# Side-chain changes in a minibinder against a Hahella integron gene cassette protein

The binder covers a surface of the Hahella integron gene cassette protein where a helix runs beside a strand. The helix presents methionines, an isoleucine and charged side chains, while the strand offers both side chains and exposed backbone. All structures and binding outcomes here are computed rather than measured, and the predictions may be mistaken.

Target sequence, possibly one domain of the protein: MNKDIWLIYHKSSLSPRSSINMDGSDYMVGVSAVPAREMMEAIELFKEHLREDYMAPMELWKCVKWGSGDYGLESEIGADIEESVTLAQASNTTITTGISSEFLADLEEELVAVKPG

Starting 92-residue minibinder: SRLERALARVEPETRAIIREAVADVRDERVLDGAAEIVEIYLAQGEEADPAELVFNVFGLLLHADIAEEAAEEGRVYVYEIDERGKVRGHFQ

Here is the predicted structure of the unmutated complex.
Amino acid sequence: MNKDIWLIYHKSSLSPRSSINMDGSDYMVGVSAVPAREMMEAIELFKEHLREDYMAPMELWKCVKWGSGDYGLESEIGADIEESVTLAQASNTTITTGISSEFLADLEEELVAVKPG
Amino acid sequence: SRLERALARVEPETRAIIREAVADVRDERVLDGAAEIVEIYLAQGEEADPAELVFNVFGLLLHADIAEEAAEEGRVYVYEIDERGKVRGHFQ
């Protein structure tokens, strides 16, 4: 099967039923690795994947093909992207990773609490 | 149509992809949104990226589908196109 892995960078809603919502967050930001033959198919599979986990896209930022060399190298989740791609290839399913809104809020609170001065 | 007039100025390969993507779209508001996205792309001149145009149109179609599905369930999903052609949405 001649599929590529598509990387969709996004902000998406979370619900209490979402399997990846471990902390009661309202949304996450992250990357989904989607096995598909073309971009339009990847976006359709991405939507279905999110819906099955009680999520909905809010913002779609970027969609690139793995191997293109344009993955957003400034992203701190670069290592997670490679692992996500490997898992997506092996399972032929969409793999989503990212950071929850509560984690981002906790990080900001932690930085303020330990701020010098 | 507004969309076809805008697409006439788009590279042939890119234009064909967009035409296929919207071929079954009946909602004039969605077609007007697609036209707006194409017009934003055309206004960018030589810095415009055809892959981004295609992605933005696909994003519009995805948000439109979500809004239609939400309405069938009695929910409200709103979305908009920003000045760069990106589509953003949320449930109310």
């Amino acid at each position: 099967m001649n599929k590529d892995i598509w990387l969709i960078y996004h902000k998406s809603s979370l619900s209490p039923r979402s399997s990846i919502n471990m902390d009661g967050s309202d949304y996450m930001v992250g990357v989904s690795a989607v096995p598909a033959r073309e971009m339009m198919e990847a976006i359709e599979l991405f939507k279905e994947h999110l819906r099955e986990d009680y999520m909905a896209p809010m913002e779609l930022w970027k969609c690139v093909k793995w191997g293109s060399g344009d993955y957003g190298l400034e992203s701190e989740i670069g290592a997670d992207i490679e692992e996500s791609v490997t898992l997506a290839q092996a399972s032929n399913t969409t793999i989503t990773t990212g950071i929850s809104s509560e984690f981002l809020a906790d990080l900001e609170e932690e930085l303020v609490a330990v701020k010098p001065g | 149509s507004r969309l076809e007039r805008a697409l006439a100025r788009v590279e042939p390969e890119t234009r064909a992809i967009i035409r296929e993507a919207v071929a079954d779209v009946r909602d004039e508001r969605v077609l007007d949104g697609a036209a707006e996205i194409v017009e934003i792309y055309l206004a960018q001149g030589e810095e415009a990226d055809p892959a981004e145009l295609v992605f933005n149109v696909f994003g519009l179609l995805l948000h439109a589908d979500i809004a239609e599905e939400a309405a069938e369930e009695g929910r409200v999903y709103v979305y908009e196109i920003d000045e760069r052609g990106k589509v953003r949405g949320h449930f109310q």

The binder's fourth helix lays F55, F58, L62 and I66 across a patch that includes target M39, I43, P57 and L60, and its E69 pairs with target K47. Binder H63, Y77 and G89 hydrogen-bond to the target strand's backbone. Every change below is in the binder, and each variant is built on the running best.

## Y77R and K86N

With Y77R and K86N, the variant outperforms the starting design in silico. Arginine keeps the tyrosine's hydrogen bond to the backbone of target P57, and position 86 stays peripheral. Binder A21 and H63 gain packing against target M40 and M58, respectively, which may explain the improvement. Both changes carry forward.

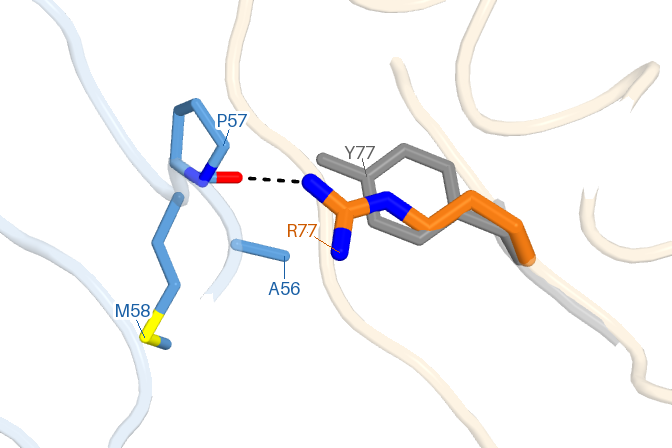
Y77R beside target A56, P57 and M58, with the old side chain gray, the new one orange and target residues blue. These views use one predicted model apiece and draw its polar contacts as dashes; the description keeps to bonds found in a majority of the models.

## F55Y, L62F, E69R and N86K

Combining F55Y, L62F, E69R and N86K scores far below the running best. No reliable complex emerges. In the running best, F55 nestles against target M39 and L60 through C63, L62 rests against target I43 and its neighbors, and E69 pairs with target K47. An added hydroxyl, extra bulk or the reversed charge could each be responsible.

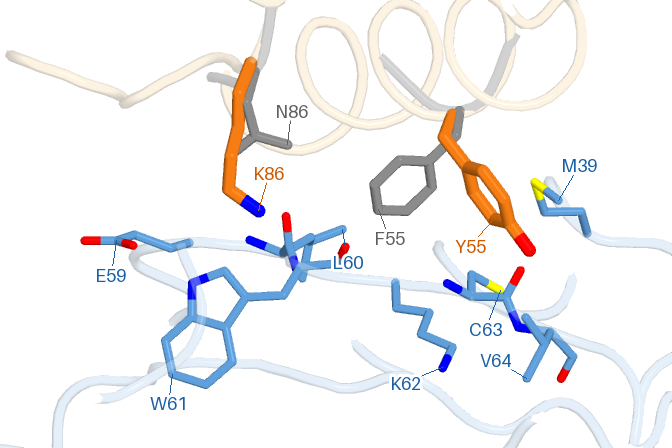
F55Y and N86K overlaid on the earlier pose, near target M39 and E59 through V64.

## E69L, R77L and N86D

The variant with E69L, R77L and N86D underperforms badly in silico. Its placement is uncertain, but leucine side chains can supply neither the salt bridge to target K47 nor the hydrogen bond to target P57. Losing these polar links is a plausible cause.

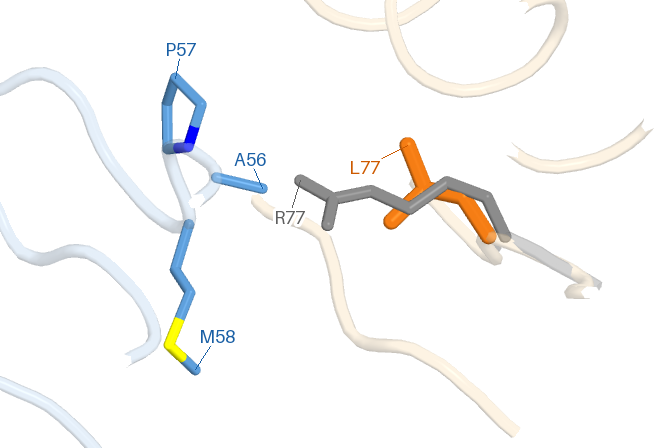
R77L overlaid on the earlier pose, near target A56, P57 and M58.

## I66V and F91P

Together, I66V and F91P score far below the running best. The model cannot settle on a binding position. Valine shortens a side chain touching target K47 and P57. Proline removes the ring lying against target A56 and, lacking a backbone NH, may disturb the binder's second strand.

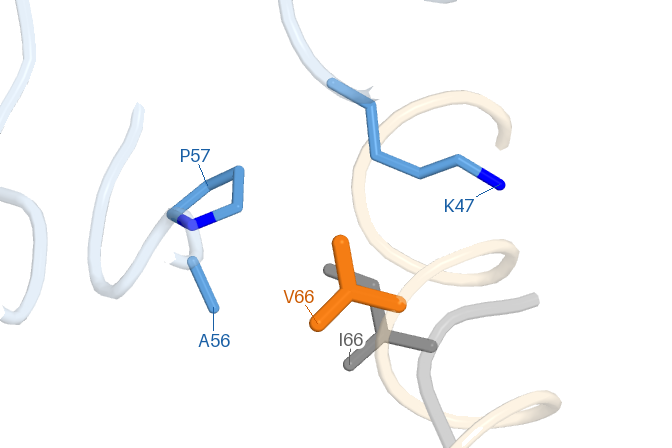
I66V overlaid on the earlier pose, near target K47, A56 and P57.

## G59A, D65E and N86R

G59A, D65E and N86R yield a variant that outperforms the running best in silico. D65 only grazes target K47, whereas the longer glutamate forms a salt bridge. Neither A59 nor R86 makes steady contact, though alanine may stabilize the helix. The binder also shifts, with its E20 replacing A21 against target M40, so the bridge is only one possible explanation. All three changes stay.

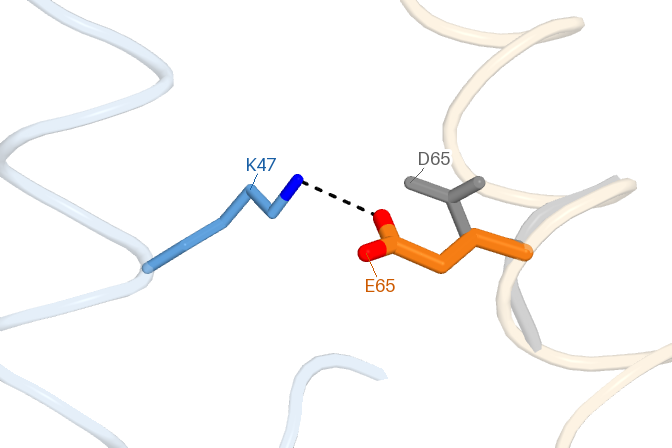
D65E beside target K47, with the old binder overlaid on the new pose.

## E20D, F55Y, H63Y and R88E

A large drop in silico follows E20D, F55Y, H63Y and R88E. The four original residues touch, in order, target M40, the patch around M39, E59 and W61. The variant has no dependable pose. F55Y again accompanies a loss, but again in company.

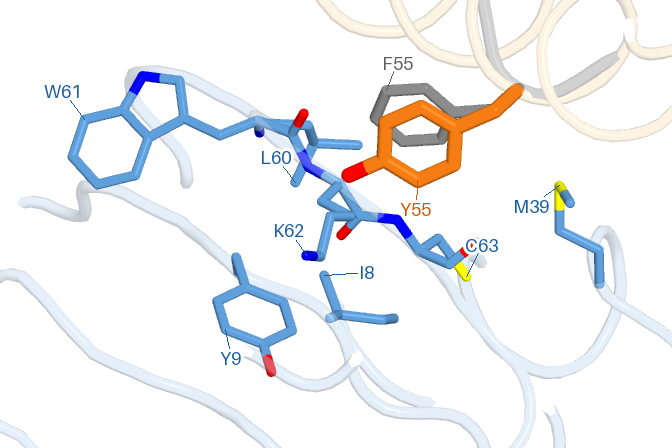
F55Y overlaid on the earlier pose, near target I8, Y9, M39 and L60 through C63.

## R26E, L62Q and I66V

Introducing R26E, L62Q and I66V leaves the variant far below the running best. Loop residue R26 has no lasting target contact, while L62 lies against target P57 and L60, and I66 against target M58. Weakening both nonpolar contacts may matter in this arrangement, although no trustworthy pose is available to check.

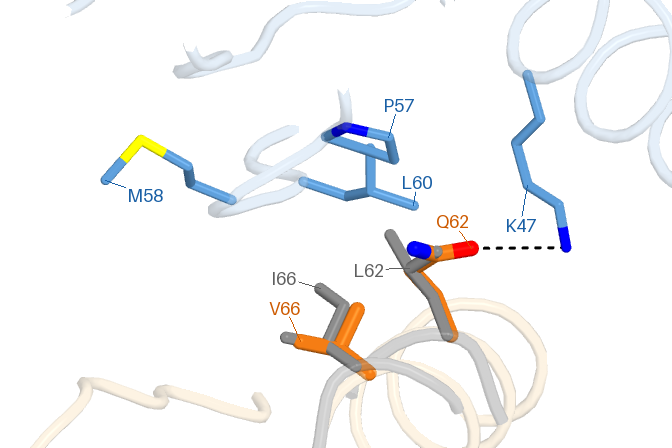
L62Q and I66V near target K47, P57, M58 and L60.

## A51Q and E65R

The pairing of A51Q with E65R underperforms by a wide margin in silico. Docking becomes uncertain. Glutamine adds bulk where alanine just brushes target M39, and arginine replaces the acidic partner of target K47 with a like charge, which may repel it.

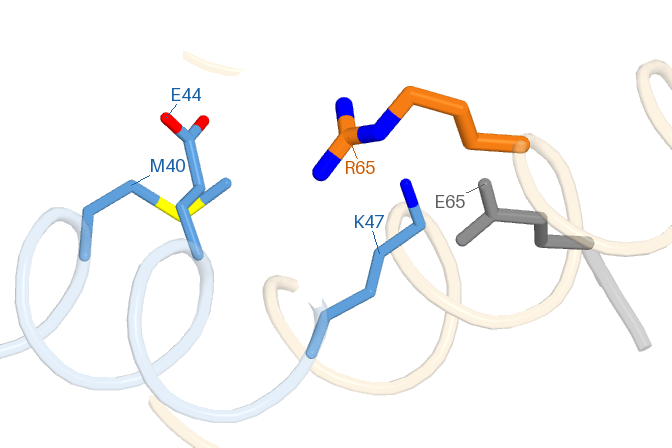
E65R near target M40, E44 and K47.

## E20R, F55P and V87G

With E20R, F55P and V87G, the design scores far below the running best. R20 forms a salt bridge with target E38, but P55 touches only target M39, giving up L60 through C63. G87 loses a faint strand contact, and binder R88 leaves target W61. The new bridge apparently cannot offset these losses, and proline may also distort the helix.

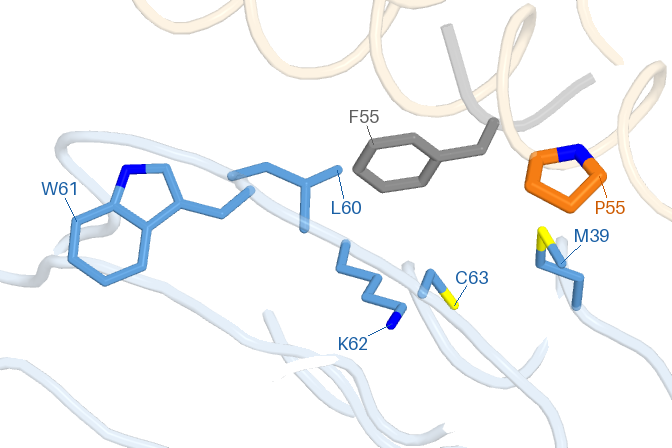
F55P near target M39 and L60 through C63.

## E20F, F58Q and R77N

E20F, F58Q and R77N together underperform severely in silico. F20 still touches target M40, but Q58 keeps only target I43, losing both methionines that the ring covers in the running best. The short N77 loses arginine's hydrogen bond, which by now goes to the backbone of target M58. Either loss could contribute.

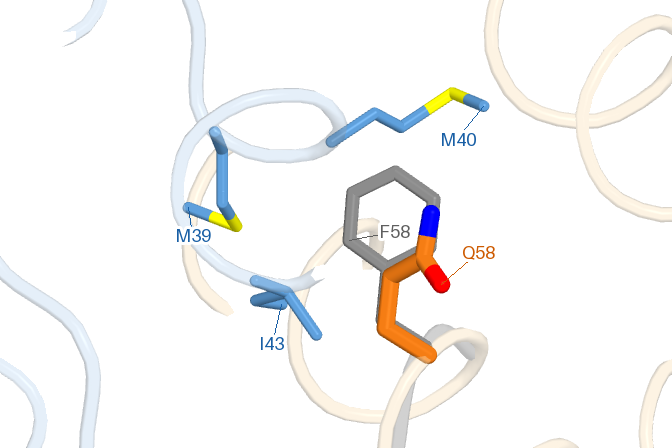
F58Q near target M39, M40 and I43.

## E20H, F55K, F58Y and V87L

The variant carrying E20H, F55K, F58Y and V87L scores far below the running best. It finds no convincing position on the target. Positions 20 and 87 make limited contact, so suspicion falls on placing a charge and a hydroxyl where two phenylalanines cover the nonpolar surface around target M39.

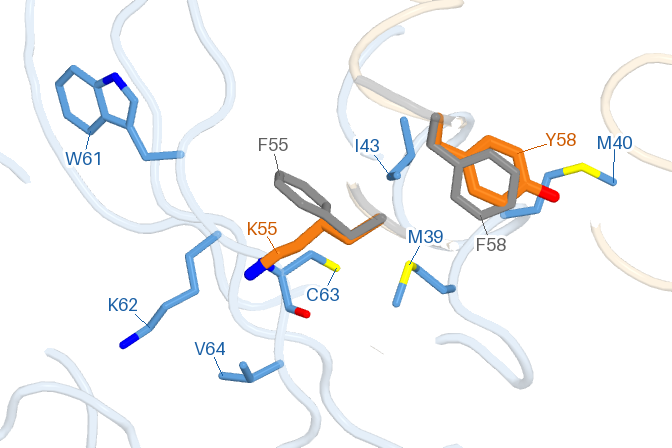
F55K and F58Y overlaid on the earlier pose, near target M39, M40, I43 and W61 through V64.

## L62Q, H63F and R77Y

L62Q, H63F and R77Y lift the design above the running best in silico. The pose shifts, and Q62 trades leucine's contacts with target P57 and L60 for target I43, E44 and K47, hydrogen-bonding to the lysine. F63 covers target P57, M58 and L60, where histidine touches only target E59. The restored Y77 bonds to the backbone of target P57.

Phenylalanine may take over the nonpolar role of L62, which would explain why L62Q fares better here than alongside H63. All three changes carry forward.

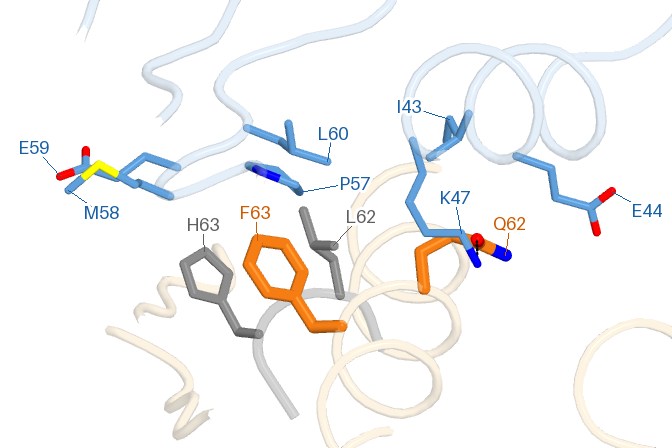
L62Q and H63F near target I43, E44, K47 and P57 through L60.

## A59F, L61F, Q62A and V87S

A59F, L61F, Q62A and V87S score about level with the running best. F59 reaches target I8, I43 and L60 through C63, but A62 loses the hydrogen bond and most of glutamine's packing, and binder F55 loses target I43 and L60. F61 and S87 contribute little contact. Gains and losses may cancel, and the changes are not kept.

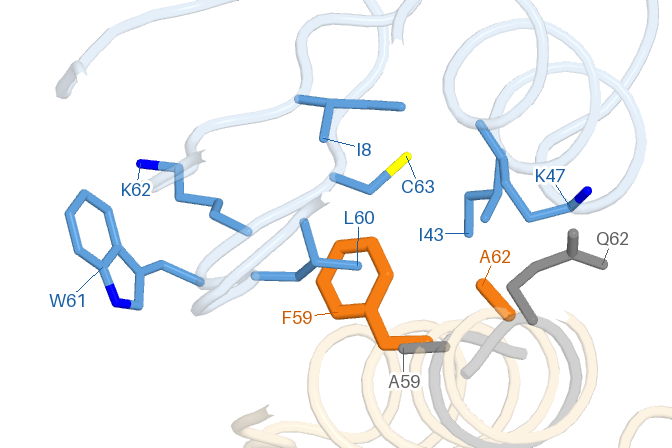
A59F and Q62A near target I8, I43, K47 and L60 through C63.

## R26E, R29E and V87T

Little changes in silico with R26E, R29E and V87T. Neither reversed charge makes steady target contact, and threonine skims target M58 through L60 just as valine does. These positions appear tolerant, and the running best stands.

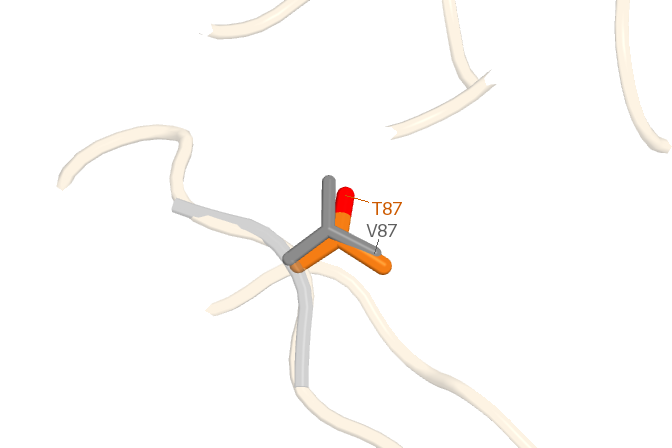
V87T, with no target residue close enough to be drawn.

## D32E, A34V, I66V and V87T

The variant with D32E, A34V, I66V and V87T scores above the running best. E32 and V34 lie off the interface, T87 remains marginal, and V66 keeps isoleucine's contacts with target K47 and P57. Binder Q62 loses its hydrogen bond, but E69 regains its salt bridge to target K47 and E73 forms one with target R51.

These bridges may underlie the gain, though the contacts do not show which change brings them about. I66V, present in two earlier losses, is evidently acceptable in this setting. All four changes stay.

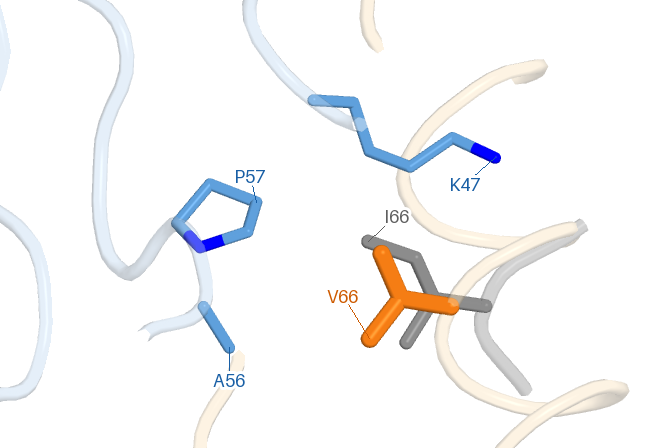
I66V near target K47, A56 and P57.

## F55D, E69F and E73S

F55D, E69F and E73S send the variant far below the running best in silico. No credible complex is predicted. Aspartate substitutes a small charged group for a broadly packed ring, while the other changes remove the acids pairing with target K47 and R51. Both ends of the helix probably suffer.

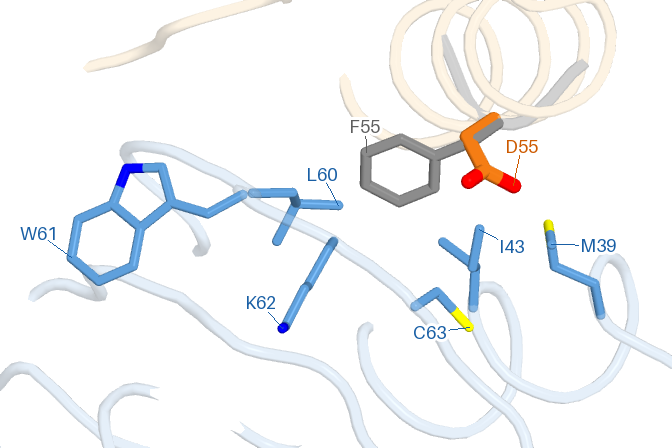
F55D overlaid on the earlier pose, near target M39, I43 and L60 through C63.

## A21P, Q62R, E69R and E73D

With A21P, Q62R, E69R and E73D, the design underperforms heavily in silico. Its pose is unresolved. Both arginines bring positive charge toward target K47, and the shorter D73 may not reach target R51. Proline could also bend the second helix where A21 meets target M40.

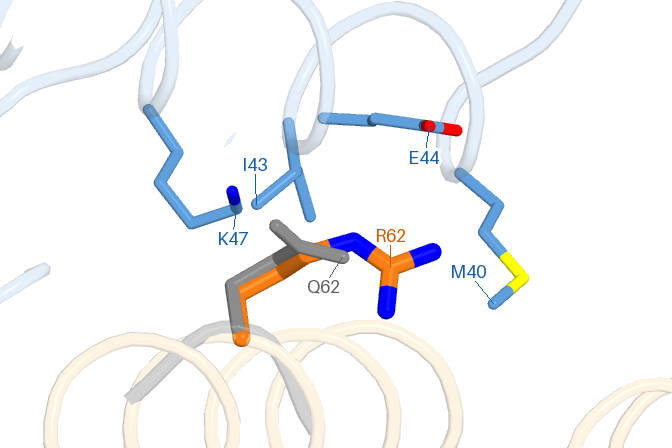
Q62R near target M40, I43, E44 and K47.

## F58H, Q62R and E69I

The combination of F58H, Q62R and E69I scores far below the running best. Again the binder cannot be placed reliably. Histidine is a more polar partner for target M39, M40 and I43, arginine adds charge near target K47, and isoleucine cannot bridge to target K47 or R51. Their effects cannot be separated.

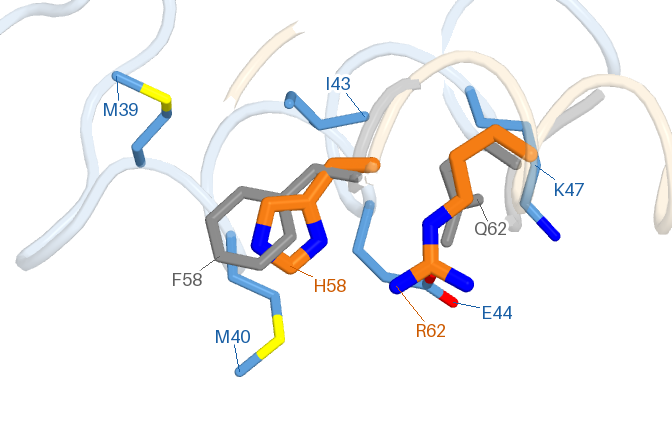
Q62R and F58H near target M39, M40, I43, E44 and K47.

## The resulting design

The overall best is the variant that adds D32E, A34V, I66V and V87T, retaining G59A, L62Q, H63F, D65E and R86 from earlier steps. It scores far above the starting design, with a confidently predicted interface.

Final sequence: SRLERALARVEPETRAIIREAVADVRDERVLEGVAEIVEIYLAQGEEADPAELVFNVFALLQFAEVAEEAAEEGRVYVYEIDERGRTRGHFQ

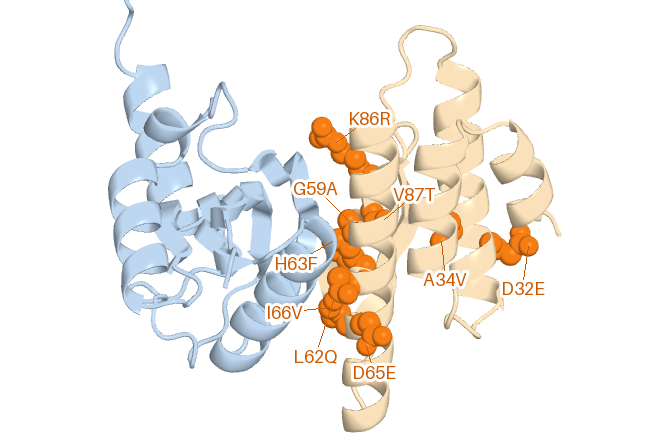
The final complex, with the target pale blue, the binder pale orange and side chains that differ from the start as orange spheres.

## What the predictions favor

The predictions favor phenylalanines at binder positions 55, 58 and 63, covering the largely nonpolar surface from target M39, M40 and I43 across to P57 through C63. With F63 present, glutamine suits position 62 beside target I43 and E44, and valine suffices at 66. Glutamates at binder positions 69 and 73 complement target K47 and R51.

Along the target strand, the favored designs have a long hydrogen-bond donor at binder position 77, either tyrosine or arginine. In the final design, binder G89 also pairs with the backbone of target M58, and F91 rests on target A56.

The predictions disfavor polar or charged replacements for binder F55 and F58, loss of the acid at 69, positive charge near target K47, and proline in the contacting helices or strand. Because every variant combines several changes, these preferences are inferred from recurring patterns, and a change's effect can depend on its neighbors.